The binding site on this pentapeptide repeat-containing protein from Ralstonia poses a problem of mixed chemistry. Nonpolar side chains lie among acidic and basic ones across helices, strands and loops, so a binder must cover greasy surface without stranding a charge.

Target sequence: MRFKGEYFGCDFGDWDDVNVSSVSDCDFSEARMHGCRFLNAEMTGIVMPPWPCFCLNDPSKARDFVMSKPWPKSMGLTLDIYTDTDPECVAIVADASVMADKDKISLDEVRALLKDIPGMRIKG

Starting minibinder: GKINFSRAYELGGILLPLAGYLTPDELKAAFEYFEKNKITKKTDPREIYKKVSEPKDETEKRVLKYAAYALLQ

Folding the sequences together gives this model.
């Protein structure tokens, strides 16, 4: 199933949300996503949106890296939140253009800052 | 009291996205923090995030950083 449109702050794969219990084979390549979490989700066959969206896999595992480095203020707050999760959160998907706007830096600068985060996946 | 319906509605809208992250008690603490400190949609979330470095306890630390995140949205 191909998803189109904007998905901001959505949770997928939570059994308490019947609409997201079958996220396998979902295609998000034409979606704009920001602050979306995948909770206990089967990630096999899911197509993630390309840059400027990005996917941080197993975000809790990136917390030590994130908290050990300086970041632009809004970006640092956002990454603190994204990595402060239980292991049930298997991925978080966000929009780097939103992050760039909030810190008034370029999209290229955001990409350079994100690329070395453990579990970071950027398409395109 | 001093809070009107428009103010309560504004705060509810700001804090609603936190329902997936915070317990009901933590949400109540966030609401009380916003009321006490007269926080609005125009408050700079980074000023609140600064206070995360000196929290009373871990609960206040969570409340402050998620409150800042809610305003950032």
């Amino acid at each position: 199933m191909r998803f189109k449109g904007e998905y901001f702050g959505c949770d997928f794969g939570d059994w308490d949300d019947v609409n997201v219990s079958s996220v396998s084979d979902c295609d998000f390549s034409e979606a704009r996503m920001h602050g979306c979490r995948f909770l206990n989700a089967e990630m096999t066959g899911i197509v993630m949106p390309p840059w400027p969206c990005f996917c941080l896999n197993d975000p809790s595992k990136a917390r030590d890296f994130v908290m050990s480095k300086p970041w632009p203020k809004s970006m640092g707050l956002t990454l603190d939140i994204y990595t402060d999760t239980d292991p049930e959160c298997v991925a978080i998907v966000a929009d780097a253009s939103v992050m760039a706007d909030k810190d008034k830096i370029s999209l290229d600068e955001v990409r350079a800052l994100l690329k070395d985060i453990p579990g970071m996946r950027i398409k395109g | 009291g001093k809070i009107n319906f428009s103010r309560a509605y504004e705060l509810g809208g700001i804090l609603l996205p936190l329902a997936g992250y915070l317990t009901p008690d933590e949400l109540k603490a966030a609401f009380e923090y916003f009321e006490k400190n007269k926080i609005t949609k125009k408050t700079d979330p980074r000023e609140i995030y600064k206070k995360v470095s000196e929290p009373k306890d871990e609960t206040e630390k969570r409340v402050l950083k998620y409150a800042a995140y809610a305003l950032l949205q």

All structures and outcomes here come from comparing computed complexes, not from measurement. Each variant is made from the best binder so far, called the parent, and residues belong to the binder unless marked as the target's.

The first variant, p.Thr59Lys in helix 5, outperforms the starting design in silico and becomes the parent. Neither side chain engages the target consistently, and Lys65 loses its packing against target Asp84, so the contacts do not explain the gain.

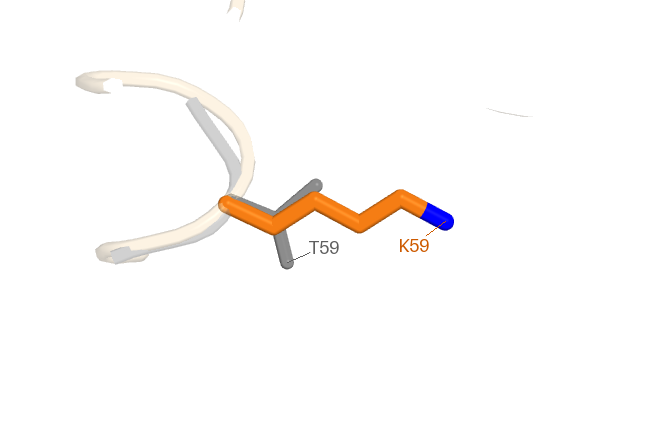
The p.Thr59Lys site, old side chain gray and new orange, with no target residue (blue in other close-ups) near enough to draw. Here and below, any dashes link polar atoms that lie close in one sampled model; only those that persist from model to model count as bonds in the text.

Combining p.Arg62Tyr, p.Lys65Phe, p.Tyr69Arg and p.Leu72His in helix 5 puts the variant far behind in the prediction, without a reliable placement. In the parent, Arg62 and Lys65 form salt bridges to the target's Asp80/Asp84 pair, Tyr69 lies against target Thr78, Ile81 and Tyr82, and Leu72 meets target Ser74, Leu77 and Lys102. Charge pairing and packing change together, so their costs cannot be separated.

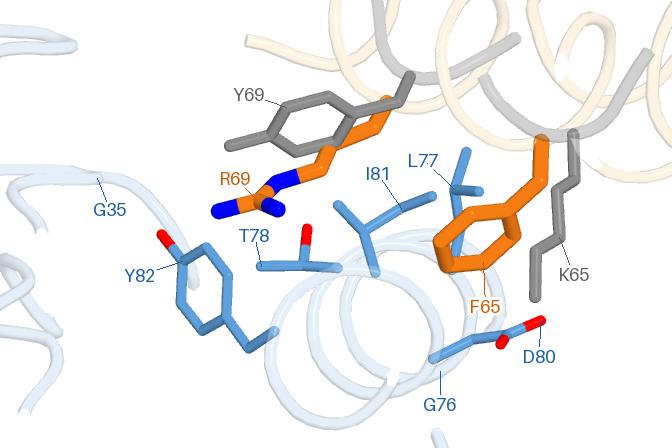
Substitutions p.Tyr69Arg and p.Lys65Phe, overlaid on the parent's pose near target Leu77, Asp80, Ile81 and Tyr82.

In helix 1, p.Ser6Gly underperforms in silico. Neither residue holds a target contact, but glycine's flexibility may destabilize the helix.

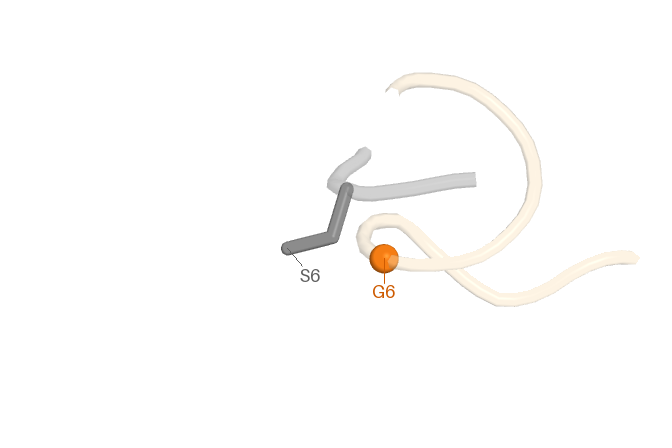
The p.Ser6Gly site, with no target residue in range.

Alone, p.Tyr69Arg comes out far behind in the prediction. The ring that covers target Thr78, Ile81 and Tyr82 gives way to a flexible cation, and docking becomes uncertain. This largely nonpolar patch probably suits an aromatic face better than a charge.

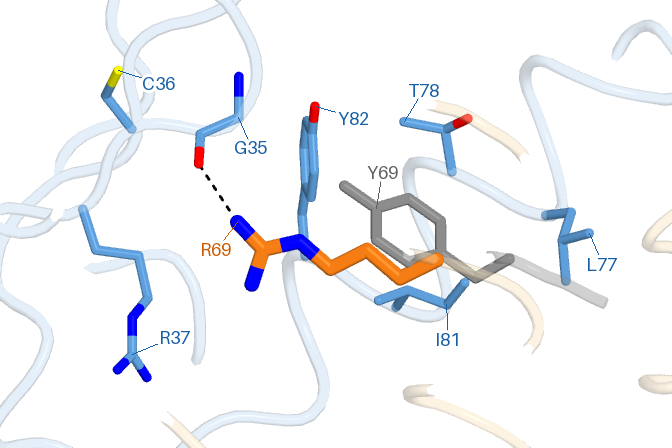
Substitution p.Tyr69Arg beside target Arg37, Thr78, Ile81 and Tyr82.

Also in helix 5, p.Tyr66Gln underperforms heavily in silico, leaving no dependable binding mode. Tyr66 rests against target Ile81 and hydrogen-bonds to the side chain and backbone of target Asp84. Glutamine can donate hydrogen bonds too, but presumably lacks the reach and flat surface for both jobs.

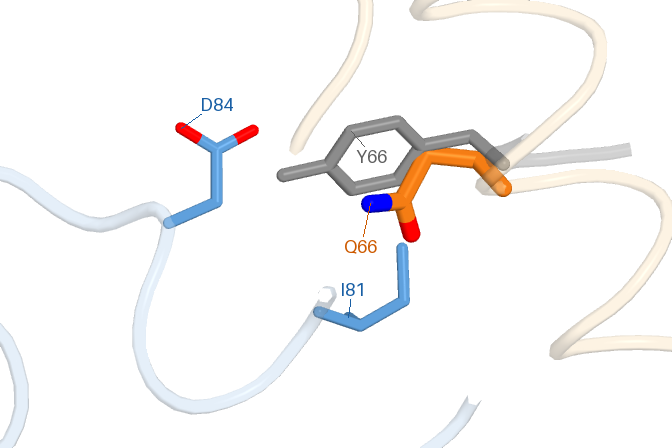
Substitution p.Tyr66Gln, overlaid on the parent's pose near target Ile81 and Asp84.

With p.Ala8Leu in helix 1, p.Ile14Phe in helix 2, and p.Glu26Ser and p.Ala29Lys in helix 3, the variant comes out ahead in the prediction, and all four are carried forward. Only position 14 acquires partners, its ring reaching target Gly35, Arg37, Tyr82, Thr85 and Ile92. As the binder resettles, Gly13 gains a backbone hydrogen bond with target Arg37 and Pro45 meets target Lys73 and Ser74, while Tyr21 and Lys65 give up contacts. The added packing plausibly helps, although no substitution is isolated.

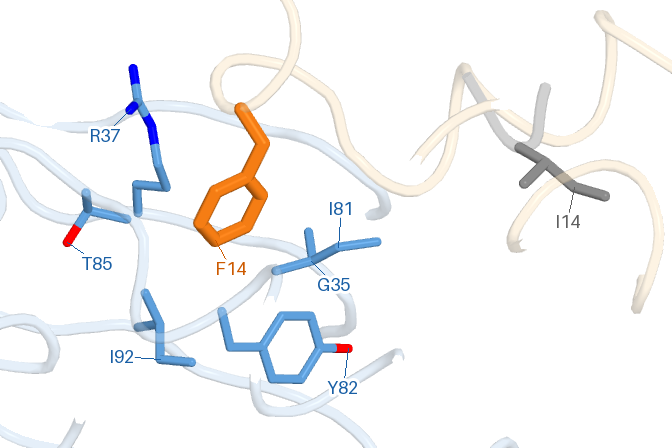
Substitution p.Ile14Phe near target Gly35, Arg37, Tyr82, Thr85 and Ile92, with the old binder overlaid on the new pose.

The helix 1 substitution p.Glu10Asp ties with the parent in silico and is not kept. Glutamate skims target Gly9, His34 and Gly35, whereas the shorter aspartate settles against target His34 and Tyr9 picks up target Phe8. The charge is preserved, and the extra packing brings no evident benefit.

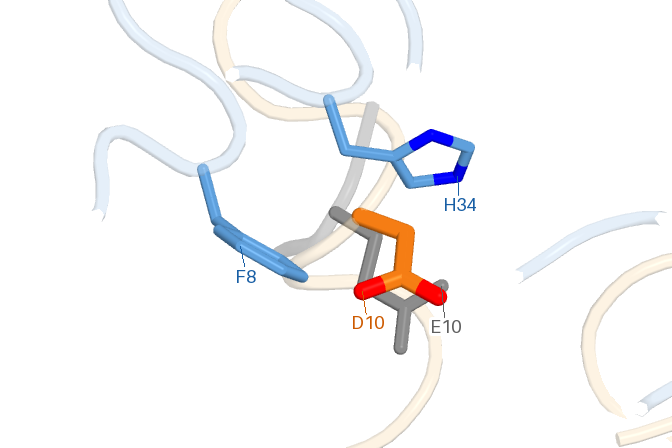
Substitution p.Glu10Asp beside target Phe8 and His34.

Nearby, p.Arg7Gln leaves the prediction essentially unchanged, so the parent stands. Neither residue has a lasting target partner, suggesting that this charge is dispensable.

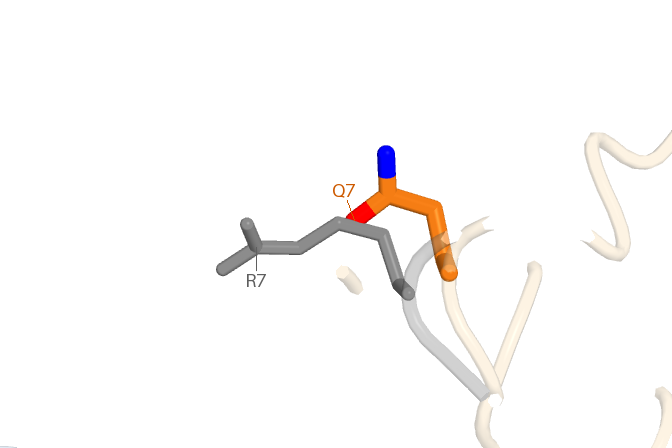
The p.Arg7Gln site, with no target residue in range.

In helix 4, p.Pro45Leu falls far behind in the prediction. Leucine retains target Lys73 but trades target Ser74 for Leu77, and the binder moves. Arg46, Tyr49 and Lys65 lose packing against target Lys73, Gly76 and Leu77, respectively, although Glu10 gains a salt bridge to target Lys102. Compact, rigid proline may let this helix seat closely.

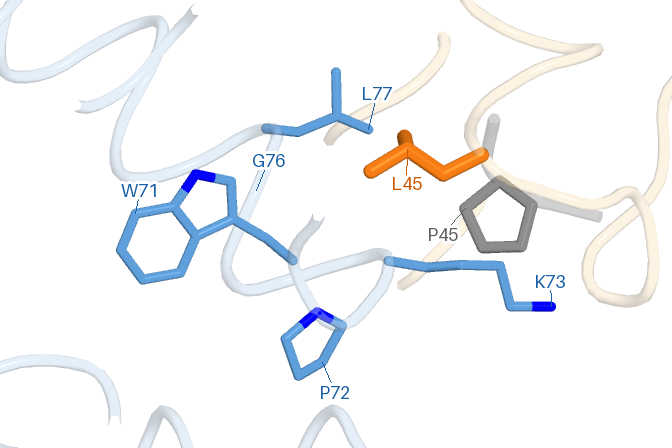
Substitution p.Pro45Leu near target Lys73, Gly76 and Leu77, with the old binder overlaid on the new pose.

Together, p.Phe14Arg and p.Leu16Phe in helix 2 and p.Gln73His at the C terminus finish level with the parent in silico and are not retained. In an altered pose, Arg14 reaches only target Gly9, and Gly13 loses its hydrogen bond. Meanwhile, two previously marginal positions engage, Phe16 with target Arg37, Ile81 and Tyr82, and His73 with target Lys102. The new phenylalanine may compensate for the one removed.

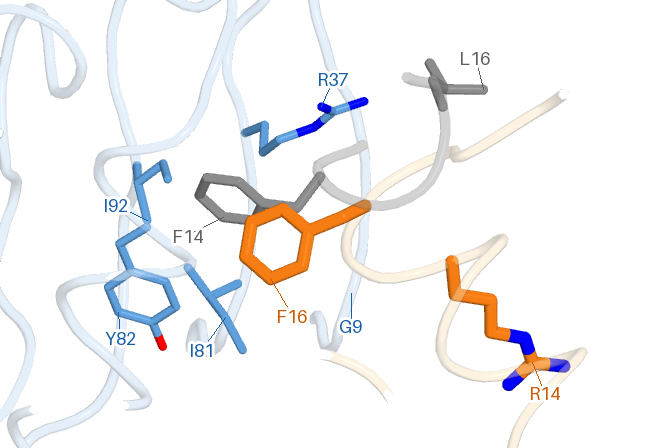
Substitutions p.Phe14Arg and p.Leu16Phe near target Gly9, Arg37, Ile81 and Tyr82, with the old binder overlaid on the new pose.

A variant carrying p.Leu16Tyr plus p.Arg62Glu, p.Lys65Leu and p.Ala68Tyr in helix 5 underperforms severely in silico and cannot be placed reliably. It removes the cations that pair with target Asp84 and Asp80, and adds bulk where Leu16 and Ala68 only graze the target. Repulsion between Glu62 and target Asp84 could contribute, as could crowding.

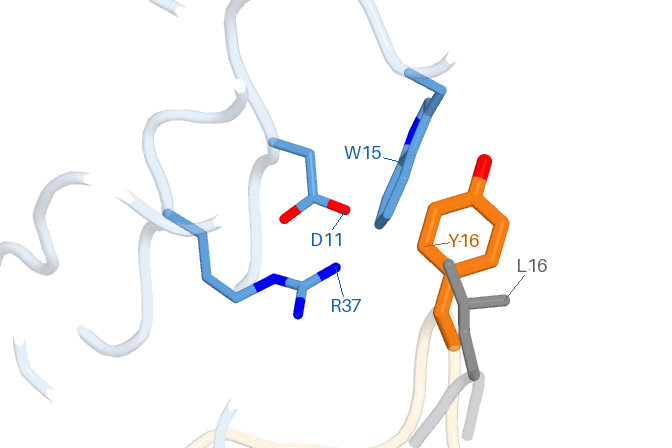
Substitution p.Leu16Tyr, overlaid on the parent's pose near target Asp11, Trp15 and Arg37.

The prediction puts p.Tyr49Ile, in helix 4, far behind the parent. Isoleucine still touches target Gly76 and Leu77 but loses tyrosine's packing and hydrogen bond with target Asp80, while Arg46 leaves target Lys73. Glu10 and Tyr69 gain polar links to target Lys102, which also ends up near the like-charged Arg7. Tyrosine's length and hydroxyl probably matter more than hydrophobicity alone.

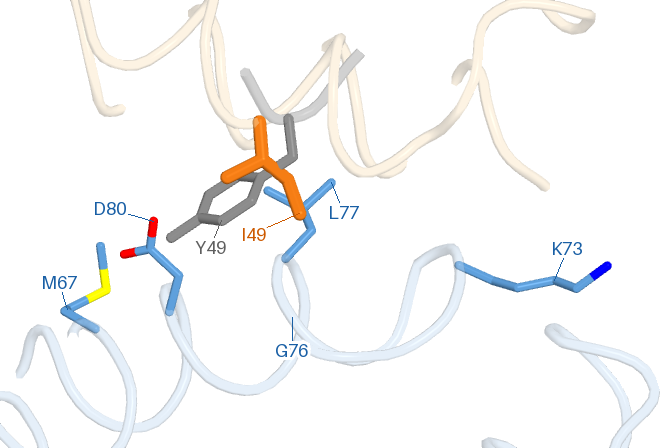
Substitution p.Tyr49Ile beside target Gly76, Leu77 and Asp80.

The combination of p.Arg7Gln, p.Pro17Ser in helix 2 and p.Glu60Phe in helix 5 outperforms the parent in silico and replaces it. None of these positions contacts the target persistently, before or after, but Tyr9 now meets target Phe8, and Glu10 gains packing and a hydrogen bond with target His34. The benefit seems indirect and, since p.Arg7Gln alone is neutral, probably involves at least one of the other substitutions.

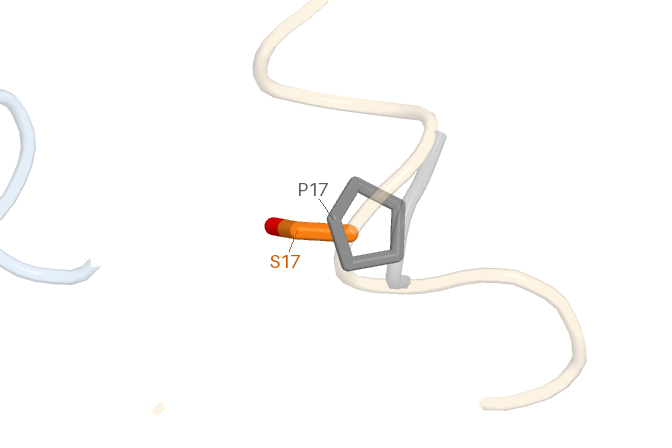
The p.Pro17Ser site, with no target residue in range.

Introducing p.Glu10Met with p.Gly13Lys, p.Phe14Val and p.Leu16Trp in helix 2 leaves the variant behind in the prediction. The binder repositions, and none of the new residues holds on to the target. Lost are Glu10's links to target His34 and Lys102, Gly13's bond to target Arg37, and the packing of Phe14, Tyr9 and Leu11. This broad disengagement likely explains the decline.

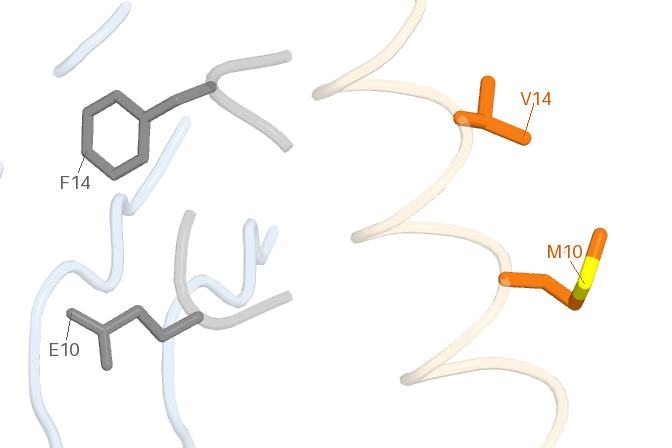
Substitutions p.Phe14Val and p.Glu10Met, with the old binder overlaid on the new pose and no target residue in range.

The set p.Glu10Thr, p.Phe14Ile and p.Tyr69Thr underperforms by a wide margin in silico, with no well-defined complex. Beta-branched residues replace a salt-bridging acid and two rings that contact target Ile81. The earlier sensitivity of Tyr69 makes its loss a suspect, though not an isolated cause.

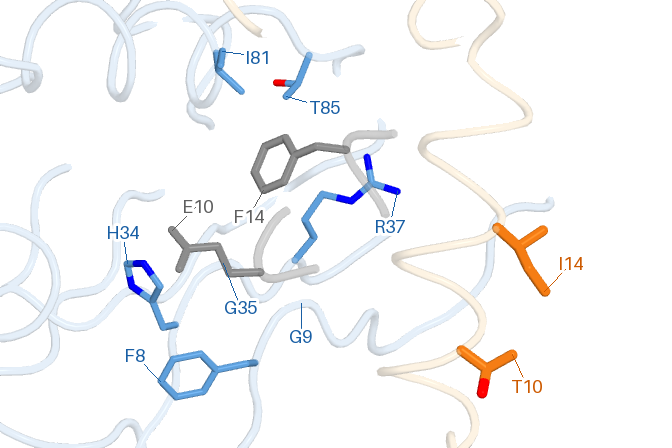
Substitutions p.Phe14Ile and p.Glu10Thr, overlaid on the parent's pose near target His34, Arg37, Ile81 and Thr85.

By itself, p.Phe14Met roughly matches the parent in the prediction and is not adopted. Of the ring's partners, methionine keeps only target Tyr82, and Glu10 loses its hydrogen bond to target His34. Phenylalanine's broad footprint thus appears less important than it looks.

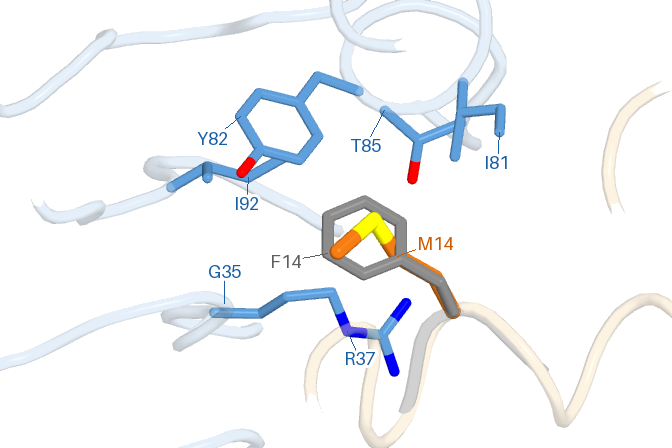
Substitution p.Phe14Met beside target Arg37, Ile81, Tyr82 and Ile92.

A variant with p.Glu10Leu, the loop substitution p.Gly12Ser and p.Arg46Lys in helix 4 comes out behind in the prediction. Leu10 gives up target His34 and Lys102 and merely brushes target Phe8 and Gly9, while position 12 stays peripheral. Lys46 keeps target Lys73 but not Pro72, and Leu11 and Phe14 also shed packing. Losing the acid may contribute, but the effects are entangled.

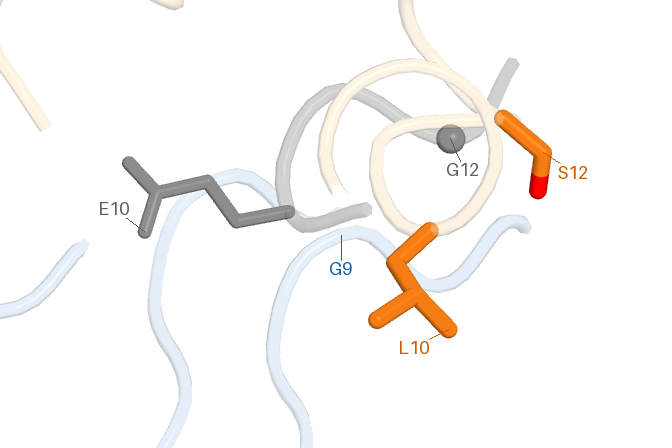
Substitutions p.Glu10Leu and p.Gly12Ser near target Gly9, with the old binder overlaid on the new pose.

The best design carries p.Arg7Gln, p.Ala8Leu, p.Ile14Phe, p.Pro17Ser, p.Glu26Ser, p.Ala29Lys, p.Thr59Lys and p.Glu60Phe. It far outperforms the starting design in silico, and its interface is predicted with confidence.

Final sequence: GKINFSQLYELGGFLLSLAGYLTPDSLKKAFEYFEKNKITKKTDPREIYKKVSEPKDEKFKRVLKYAAYALLQ

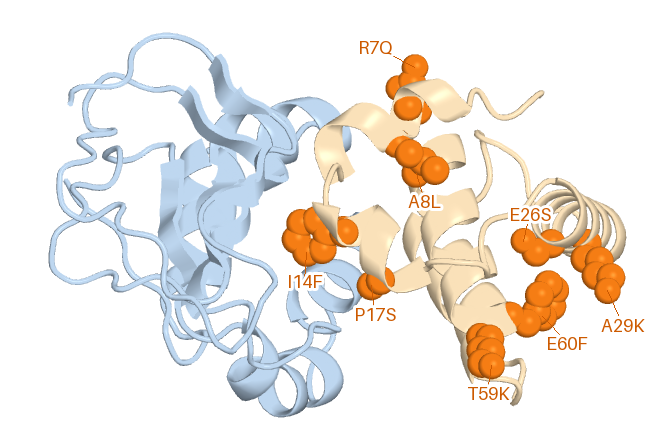
The final complex, target pale blue and binder pale orange, with side chains that differ from the start as orange spheres.

The predictions favor a binder that lays tyrosines along the target's helical surface and meets the adjacent acids with cations. Tyr49 spans target Leu77 and Asp80, Tyr66 and Tyr69 cover target Ile81, and compact Pro45 sits against target Lys73 and Ser74. Arg62 and Lys65 pair with target Asp84 and Asp80, although their value is tested only in combined variants.

Toward the target's strands, the predictions appear to favor an acid at position 10 and a sizeable nonpolar side chain near target Tyr82, whether phenylalanine or methionine at 14 or perhaps phenylalanine at 16. Substitutions away from the interface can also help. The predictions disfavor glycine at 6, leucine at 45, nonaromatic replacements for the three central tyrosines, and combinations that strip away the salt-bridging residues.